The target is a DUF2384 domain-containing protein from Verrucomicrobiales.

Its sequence, whose residues we name without a prefix: MNKVREGLSFDEFHAMQEIPGVTEEKMGALLGMSRATLHRRKNTGFLDRAESDRLVRYARVFRTVRDFHRNQETAARWLNSPEMAFNYENPLDYADTEIGAREVEALIWRIENGVPN

The starting antibody Fv, with heavy (H:) and light (L:) chains each numbered sequentially: VH: DVQLQESGPSLVKPSQTLSLTCSVTGDSITNGIWSWIRKFPGNRLEYMGYVSSDGSTFYNPSLKSRISITRDTSKNQYYLDLNSVTTEDTATYYCANESFDYWGQGTLVTVSA VL: DIVLTQSPATLSVTPGNSVSLSCRASQSIIPALHWYQQKSHESPRLLIKAAYKLQSGIPSRFSGSGSGTDFTLSINSVETEDFGMYFCQQTYTWPVTFGGGTKLEIK

Predicted complex (target, then binder):
């Protein structure tokens, strides 16, 4: 009876959408949804397993970024701006893979620990 | 506890090479990065460069042609060589660990004819 | 290179009063700014990482704030042991750079 083993709710989708300040369509695309799939998920109220797993990865990254910036508006701006460490891709798009997400987290870890880049 | 200690000459003549040793205890220099920093008279700090865990080195561009950082993992030491020194290289030299939690005590090197 | 400008150069204070030290970056460094104290004849001592993270063993009267280009180190109720030099450092962009320092001295 652990909620983590079922598909995440669409309310959780919207909560995570707010941190980067992106459109519902953009957030859906980040989770691998077409427009049609997004519409269906809104109607059922739940994500499938793959979409939920991707949302969990983004939630981890978004919380790390928000805590680092100490301001949700600043975190959103950084997530959507070119970042030199990622060859001027924005961090939000760079986190599209697990490796990219880990590199975003690693950059923040180095900064928080005073490690030179 | 990690400890770092700088050693080397306190006086170097212009045009010579300044050579310093950082001896590390309580951690392996193969873990993380290991830095050299100097403080000039008048309290200006300059980050000089580092050696990384795999032996790769990275130098401040202001020193690029003159600086060399090396290490000896068997002695757990890393080294600073600064070539062609002038009186402007007179400073207190520090070694420090990756997160800058631990610094050596510092060693004053005077460059004078 | 990213230039860090610290102000004021010297700050005179009576113990018990509070102070704020400024560090301004020549471009955004996000909160990749760190604060050090250096007393006479001592090595630098790390106070704060990432603009706000107070380091272990540092008194709670020290705090940091700021992001982007404008950063502040605050000391509430300055004690006699707090007098010395204070430096900011950025690690966002290579090479690592330091500010010029603020000397905190007794009034």
């Amino acid at each position: 009876m652990n909620k983590v083993r079922e598909g995440l709710s669409f309310d959780e989708f919207h909560a995570m959408q707010e941190i980067p300040g992106v459109t519902e369509e953009k957030m859906g695309a980040l989770l691998g949804m077409s427009r049609a799939t997004l519409h269906r998920r809104k109607n059922t109220g739940f994500l499938d397993r793959a979409e939920s797993d991707r949302l969990v990865r983004y939630a981890r990254v978004f919380r790390t970024v928000r805590d680092f910036h100490r301001n949700q508006e600043t975190a959103a701006r950084w997530l959507n701006s070119p970042e030199m460490a990622f060859n001027y891709e924005n961090p939000l798009d760079y986190a599209d893979t697990e490796i990219g997400a880990r590199e975003v987290e690693a950059l923040i870890w180095r900064i928080e620990n005073g490690v030179p880049n | 506890d990690v400890q770092l200690q700088e050693s080397g000459p306190s006086l170097v003549k212009p045009s010579q090479t300044l050579s310093l040793t950082c001896s590390v205890t309580g951690d392996s220099i193969t873990n993380g990065i290991w830095s050299w920093i100097r403080k000039f008279p008048g309290n200006r700090l300059e980050y000089m460069g580092y050696v990384s865990s795999d032996g790769s080195t990275f130098y401040n561009p202001s020193l690029k042609s003159r600086i060399s950082i090396t290490r000896d993992t068997s002695k757990n030491q890393y080294y600073l060589d600064l070539n062609s020194v002038t009186t402007e290289d007179t400073a207190t030299y520090y070694c420090a660990n990756e997160s800058f939690d631990y610094w050596g005590q510092g060693t004053l090197v005077t460059v004078s004819a | 290179d990213i230039v860090l400008t610290q102000s004021p150069a010297t700050l005179s204070v009576t113990p018990g009063n509070s102070v704020s030290l400024s560090c301004r970056a020549s471009q955004s460094i996000i909160p990749a700014l760190h604060w050090y104290q250096q007393k006479s004849h001592e090595s630098p001592r790390l106070l704060i990482k990432a603009a706000y993270k107070l380091q272990s063993g540092i008194p709670s009267r020290f705090s940091g704030s700021g992001s982007g280009t404008d950063f502040t180190l605050s000391i509430n109720s300055v004690e006699t042991e707090d007098f010395g030099m204070y430096f900011c450092q950025q690690t966002y962009t290579w090479p690592v750079t330091f500010g010029g320092g603020t000397k905190l001295e007794i009034k």

Every structure and outcome here is a computed prediction, and none has been confirmed by experiment.

We begin with L:Y52S. This CDR-L2 tyrosine lies against the target's R70 and hydrogen-bonds to the backbone of D67. The design scores below the starting antibody, which remains our baseline. Serine only grazes R70, and neighboring L:K53 loses E112, so the short side chain probably lacks the necessary reach.

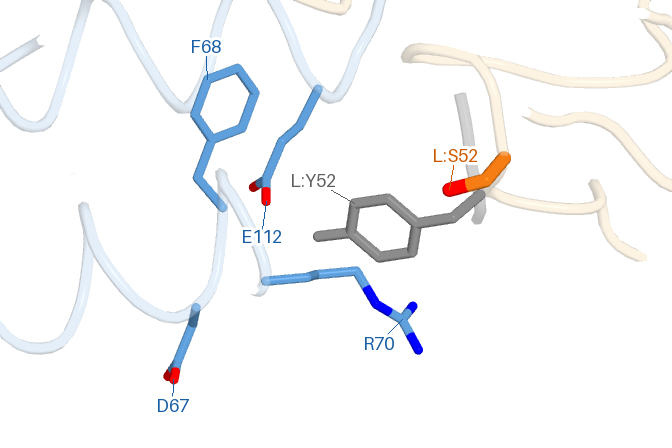
L:Y52S near D67, R70 and E112, with the old side chain in gray, the new one in orange and target residues in blue. In every panel, a dashed line is a polar contact in that particular model; only those that persist from model to model count as bonds in the text.

Next we pair H:F100I with L:Y52V, replacing the phenylalanine on P116 and that same tyrosine by D67 and R70. The calculation strongly disfavors the pair. It yields no reliable pose, so we cannot tell which lost aromatic ring matters more.

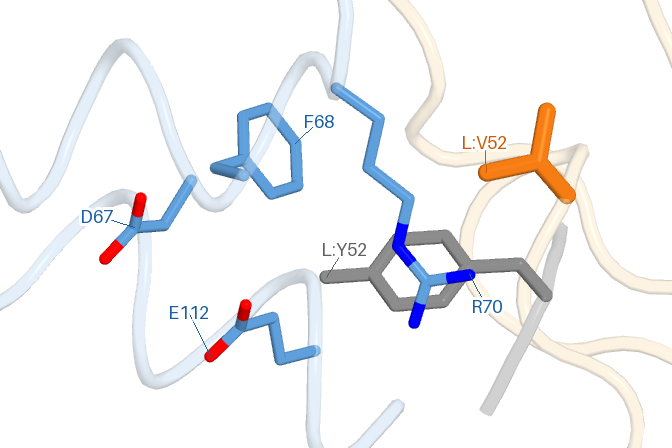
L:Y52V beside D67, F68 and R70.

In CDR-L3, L:Y92D replaces a tyrosine that rests on E83 and hydrogen-bonds to it. This scores far below the baseline. The antibody's placement becomes uncertain, but trading the ring for a negative charge next to a glutamate is a plausible cause.

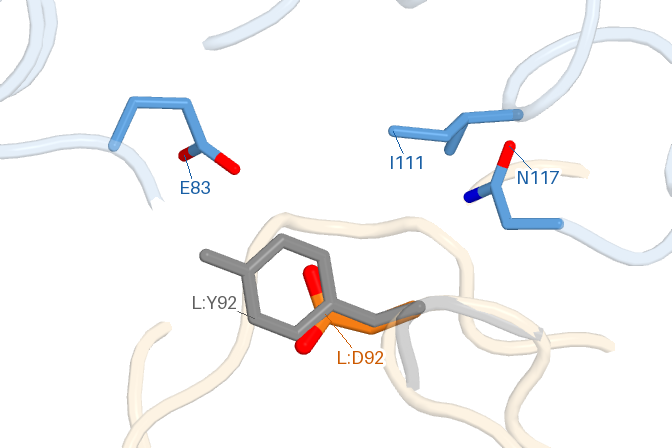
L:Y92D laid onto the earlier design's pose, with E83, I111 and N117.

Now take L:I30V, which trims a CDR-L1 isoleucine touching F68 and W78. It scores about level, and we keep isoleucine. Valine meets F68 and H69, L:Y92 picks up I111, and L:Y52 loses its bond to D67. These gains and losses may simply cancel.

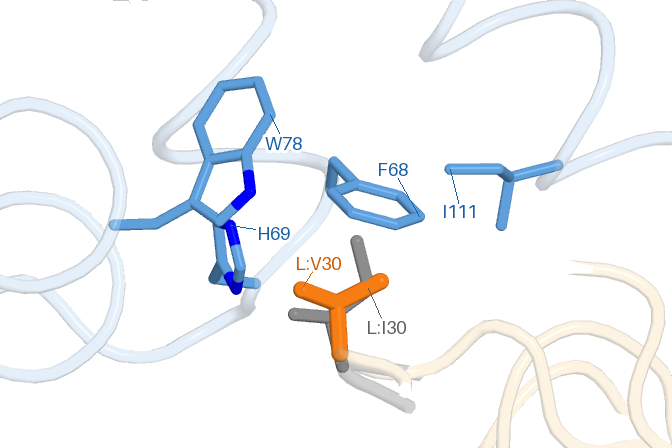
L:I30V among F68, H69, W78 and I111.

L:Y92R and L:V96Y together change the tyrosine on E83 and a valine on P116. The design is disfavored, with no dependable pose to inspect. Arginine could in principle pair with E83, but any such benefit fails to show alongside the bulkier L:Y96.

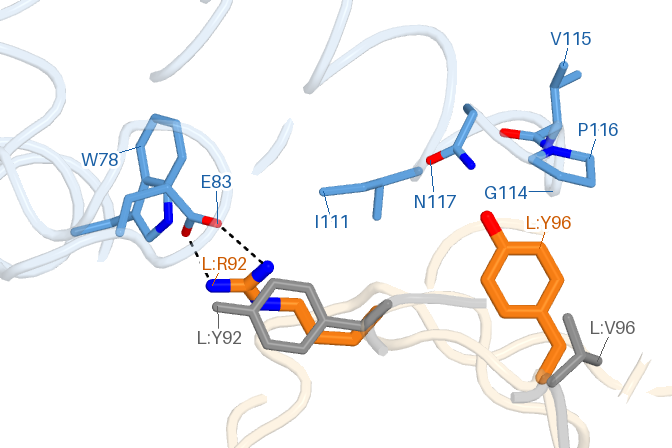
L:Y92R and L:V96Y with E83, P116 and N117.

Consider H:S99G with L:I30L. The CDR-H3 serine only brushes N113, while the isoleucine sits on F68 and W78. This design scores above the baseline and takes its place. Glycine skims N113 and G114, leucine settles against W78 and I111, and L:Y52 gives up its D67 bond. Leucine's shape may suit this hydrophobic patch, though we cannot credit either swap alone.

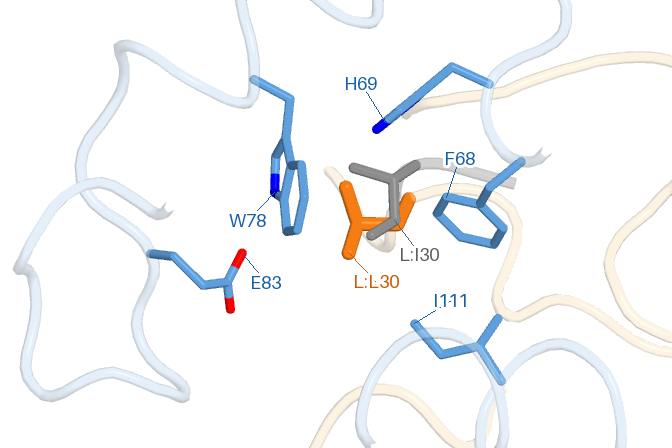
L:I30L among F68, W78 and I111.

On that new baseline, L:A32I enlarges an alanine that contacts I111. The calculation disfavors it heavily and cannot place the antibody with confidence. The likely explanation is that there is room here for a methyl group and little more.

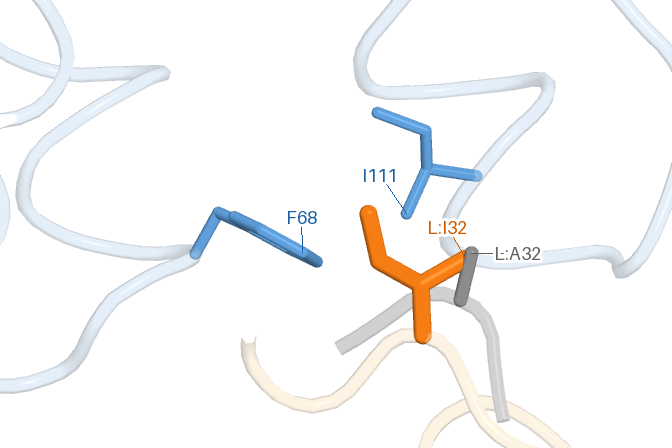
L:A32I next to F68 and I111.

Then come H:G99P and L:K49L. The glycine lightly touches N113 and G114; the framework lysine leans on N113 and bonds to its backbone. The result is roughly a tie, so neither swap is kept. Both new residues contact N113, H:I33 shifts from P116 to V115, and H:Y50 takes over from H:F100 on P116. L:T91 also loses a backbone bond to N117. Contacts seem to be rearranged without net gain.

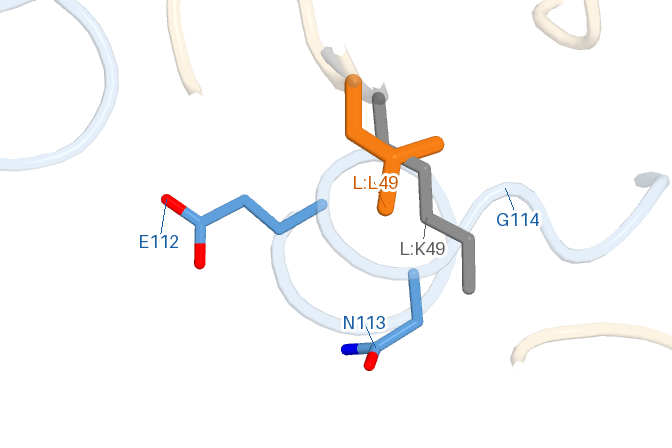
L:K49L beside E112, N113 and G114.

With L:A50T and L:Y92K, we alter an alanine against I111 and E112, and the tyrosine that bonds to E83 and also touches M84. The design falls far below the baseline, and its pose is unresolved. Crowding by threonine, loss of the tyrosine, or both could be responsible.

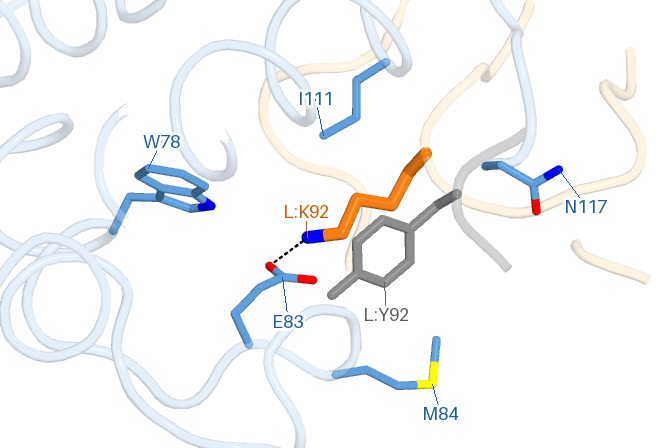
L:Y92K with E83, M84 and N117.

What about L:L30Y, putting a ring where leucine meets W78 and I111? It is strongly disfavored. Tyrosine contacts H69 and T74 instead. Although L:P31 gains I111 and L:T91 gains G114, the latter drops a hydrogen bond to N117. The ring appears too large for leucine's niche.

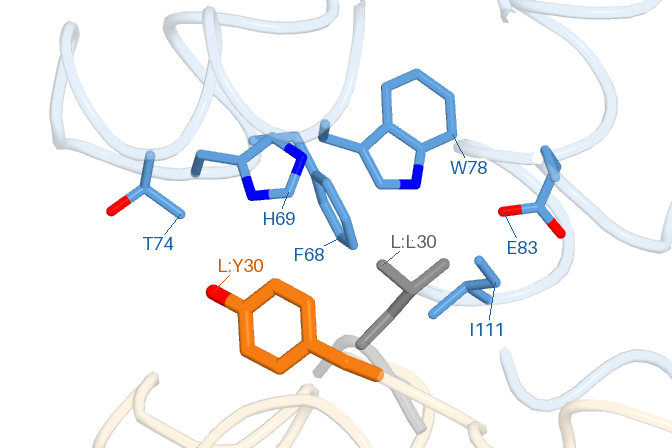
L:L30Y among H69, T74, W78 and I111.

One residue along, L:P31K replaces a proline resting on F68. The calculation favors this swap, and it joins the baseline. Lysine keeps F68 and also reaches H69. Its long side chain may lie well along this surface, or the loop may benefit from shedding proline's backbone constraint.

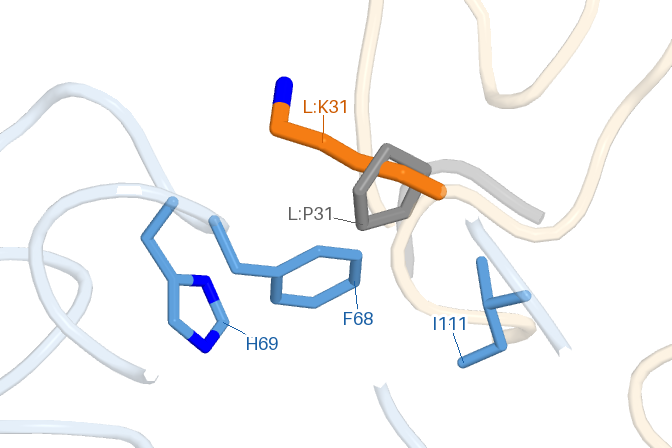
L:P31K beside F68, H69 and I111.

Back in CDR-L3, we try L:T91N with L:Y92E. Both original residues hold N117 through their backbones, and the tyrosine also bonds to E83 and touches M84. The pair scores far below the baseline. Asparagine bonds to the backbones of R110 and V115, and other contacts appear, including a salt bridge from L:K53 to E112. But glutamate now sits close to E83, and L:L30 loses I111. Charge repulsion would fit what we saw with L:Y92D, though the two swaps are not separated here.

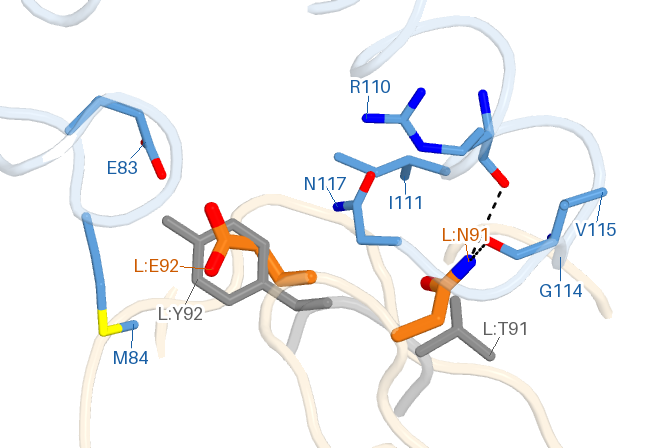
L:T91N and L:Y92E with E83, R110, V115 and N117.

L:L30E gives us an acid in place of the leucine on W78 and I111. The calculation disfavors it by a wide margin. Glutamate touches and hydrogen-bonds to W78 but lies near E83. Meanwhile, L:K31 trades H69 for a bond to the F68 backbone, and L:T91 loses a bond to N117. The new hydrogen bonds probably cannot pay for a charge on a hydrophobic patch beside another acid.

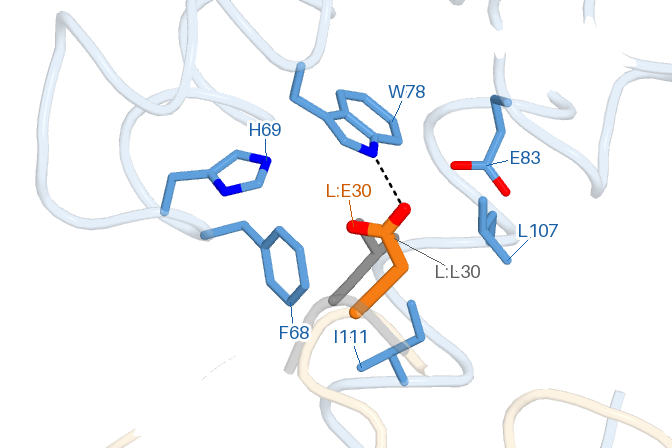
L:L30E among W78, E83 and I111.

H:Y50W and L:A32F enlarge a tyrosine at the fringe of P116 and the alanine on I111. Together they score far below the baseline, with no trustworthy pose. Crowding at L:32 would agree with L:A32I, although tryptophan may contribute too.

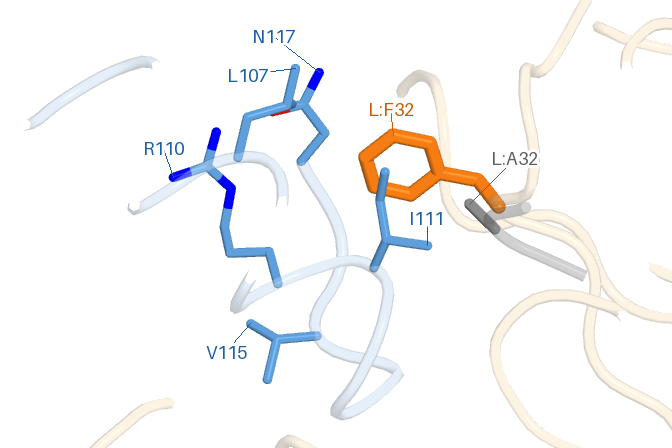
L:A32F with R110, I111 and V115.

Now L:K31L exchanges the lysine on F68 and H69 for an uncharged side chain. The design scores about the same, and lysine stays. Leucine contacts only F68, and L:A50 loses E112. This suggests that the earlier gain needs neither the charge nor H69, and may come from replacing proline with a longer, more flexible residue.

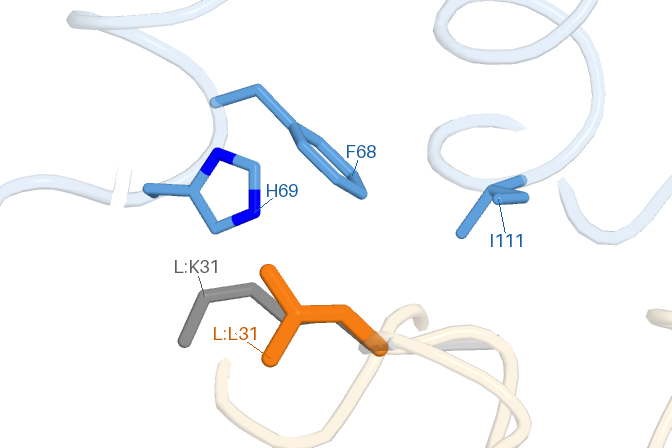
L:K31L beside F68, H69 and I111.

In CDR-H2, H:Y50T shrinks the tyrosine that just grazes P116. It is strongly disfavored. Threonine actually makes fuller contact with P116, and L:K53 forms a salt bridge with E112. However, H:I33 leaves P116, L:A50 leaves I111, and L:T91 loses its bond to the N117 backbone. Perhaps the tyrosine supports the wider arrangement despite touching so little of the target.

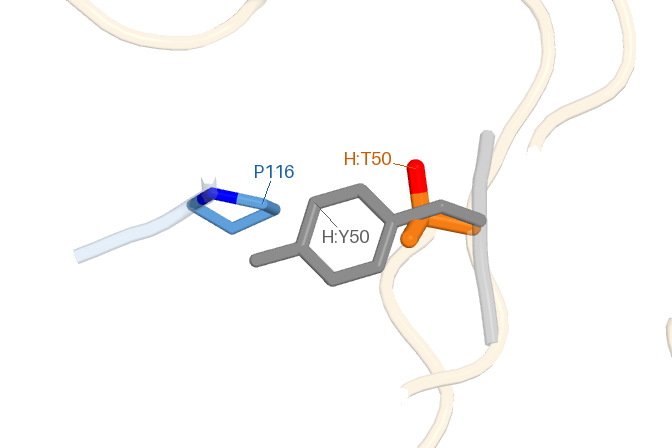
H:Y50T near P116, with the old binder laid onto the new pose.

L:W94K replaces a CDR-L3 tryptophan that hardly reaches N117. It scores above the baseline, and we carry it forward. Lysine lies against N117, while H:I33 loses P116. A flexible side chain may follow the end of the target chain more easily than a rigid ring does.

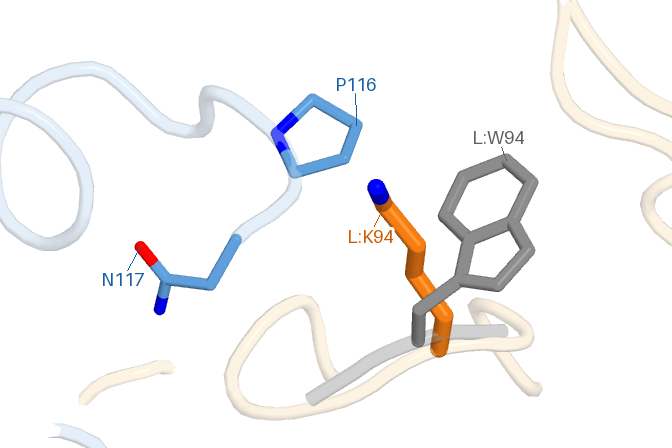
L:W94K with P116 and N117.

Next door, L:T93D changes a threonine that rests on M84. The calculation shows no real preference, so threonine remains. Aspartate keeps the M84 contact, suggesting that this position tolerates an acid more readily than L:92 does.

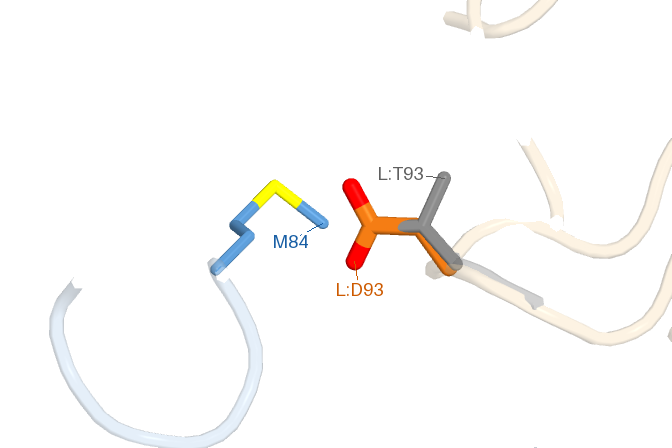
L:T93D beside M84.

The best design overall therefore carries H:S99G, L:I30L, L:P31K and L:W94K. It scores far above the start, and its interface is predicted with confidence.

Its sequence: VH: DVQLQESGPSLVKPSQTLSLTCSVTGDSITNGIWSWIRKFPGNRLEYMGYVSSDGSTFYNPSLKSRISITRDTSKNQYYLDLNSVTTEDTATYYCANEGFDYWGQGTLVTVSA VL: DIVLTQSPATLSVTPGNSVSLSCRASQSILKALHWYQQKSHESPRLLIKAAYKLQSGIPSRFSGSGSGTDFTLSINSVETEDFGMYFCQQTYTKPVTFGGGTKLEIK

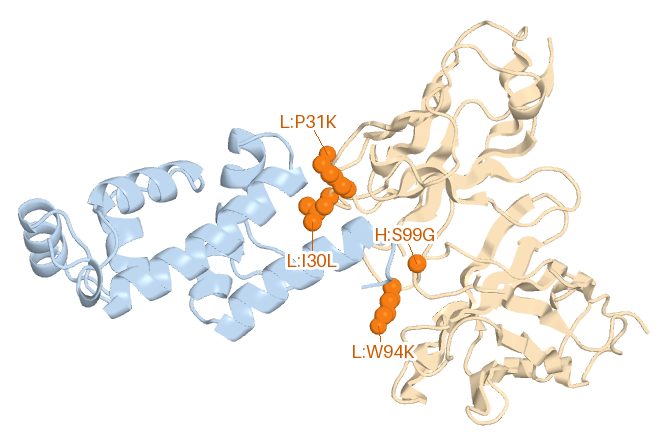
The whole final complex, with the target in pale blue, the binder in pale orange and side chains that differ from the start as orange spheres.

So what does this target want? The predictions favor an interface carried mostly by the light chain. Around F68, W78 and I111, they favor a medium aliphatic residue at L:30, lysine or leucine over proline at L:31, and a small alanine at L:32. Tyrosine is preferred to serine at L:52, against R70.

At E83 and M84, they favor keeping L:Y92. Every design with a charge there scores lower, although only aspartate is tested alone. The target's tail, from N113 to N117, is held by L:K49, L:H34, H:E98, H:F100, L:V96 and the backbones of L:T91 and L:Y92. Here the calculation prefers lysine to tryptophan at L:94 and tyrosine to threonine at H:50, while the separate value of H:G99 is unknown.

The things to avoid, by these predictions, are bulk at L:32, tyrosine at L:30, and acids facing E83 from L:30 or L:92.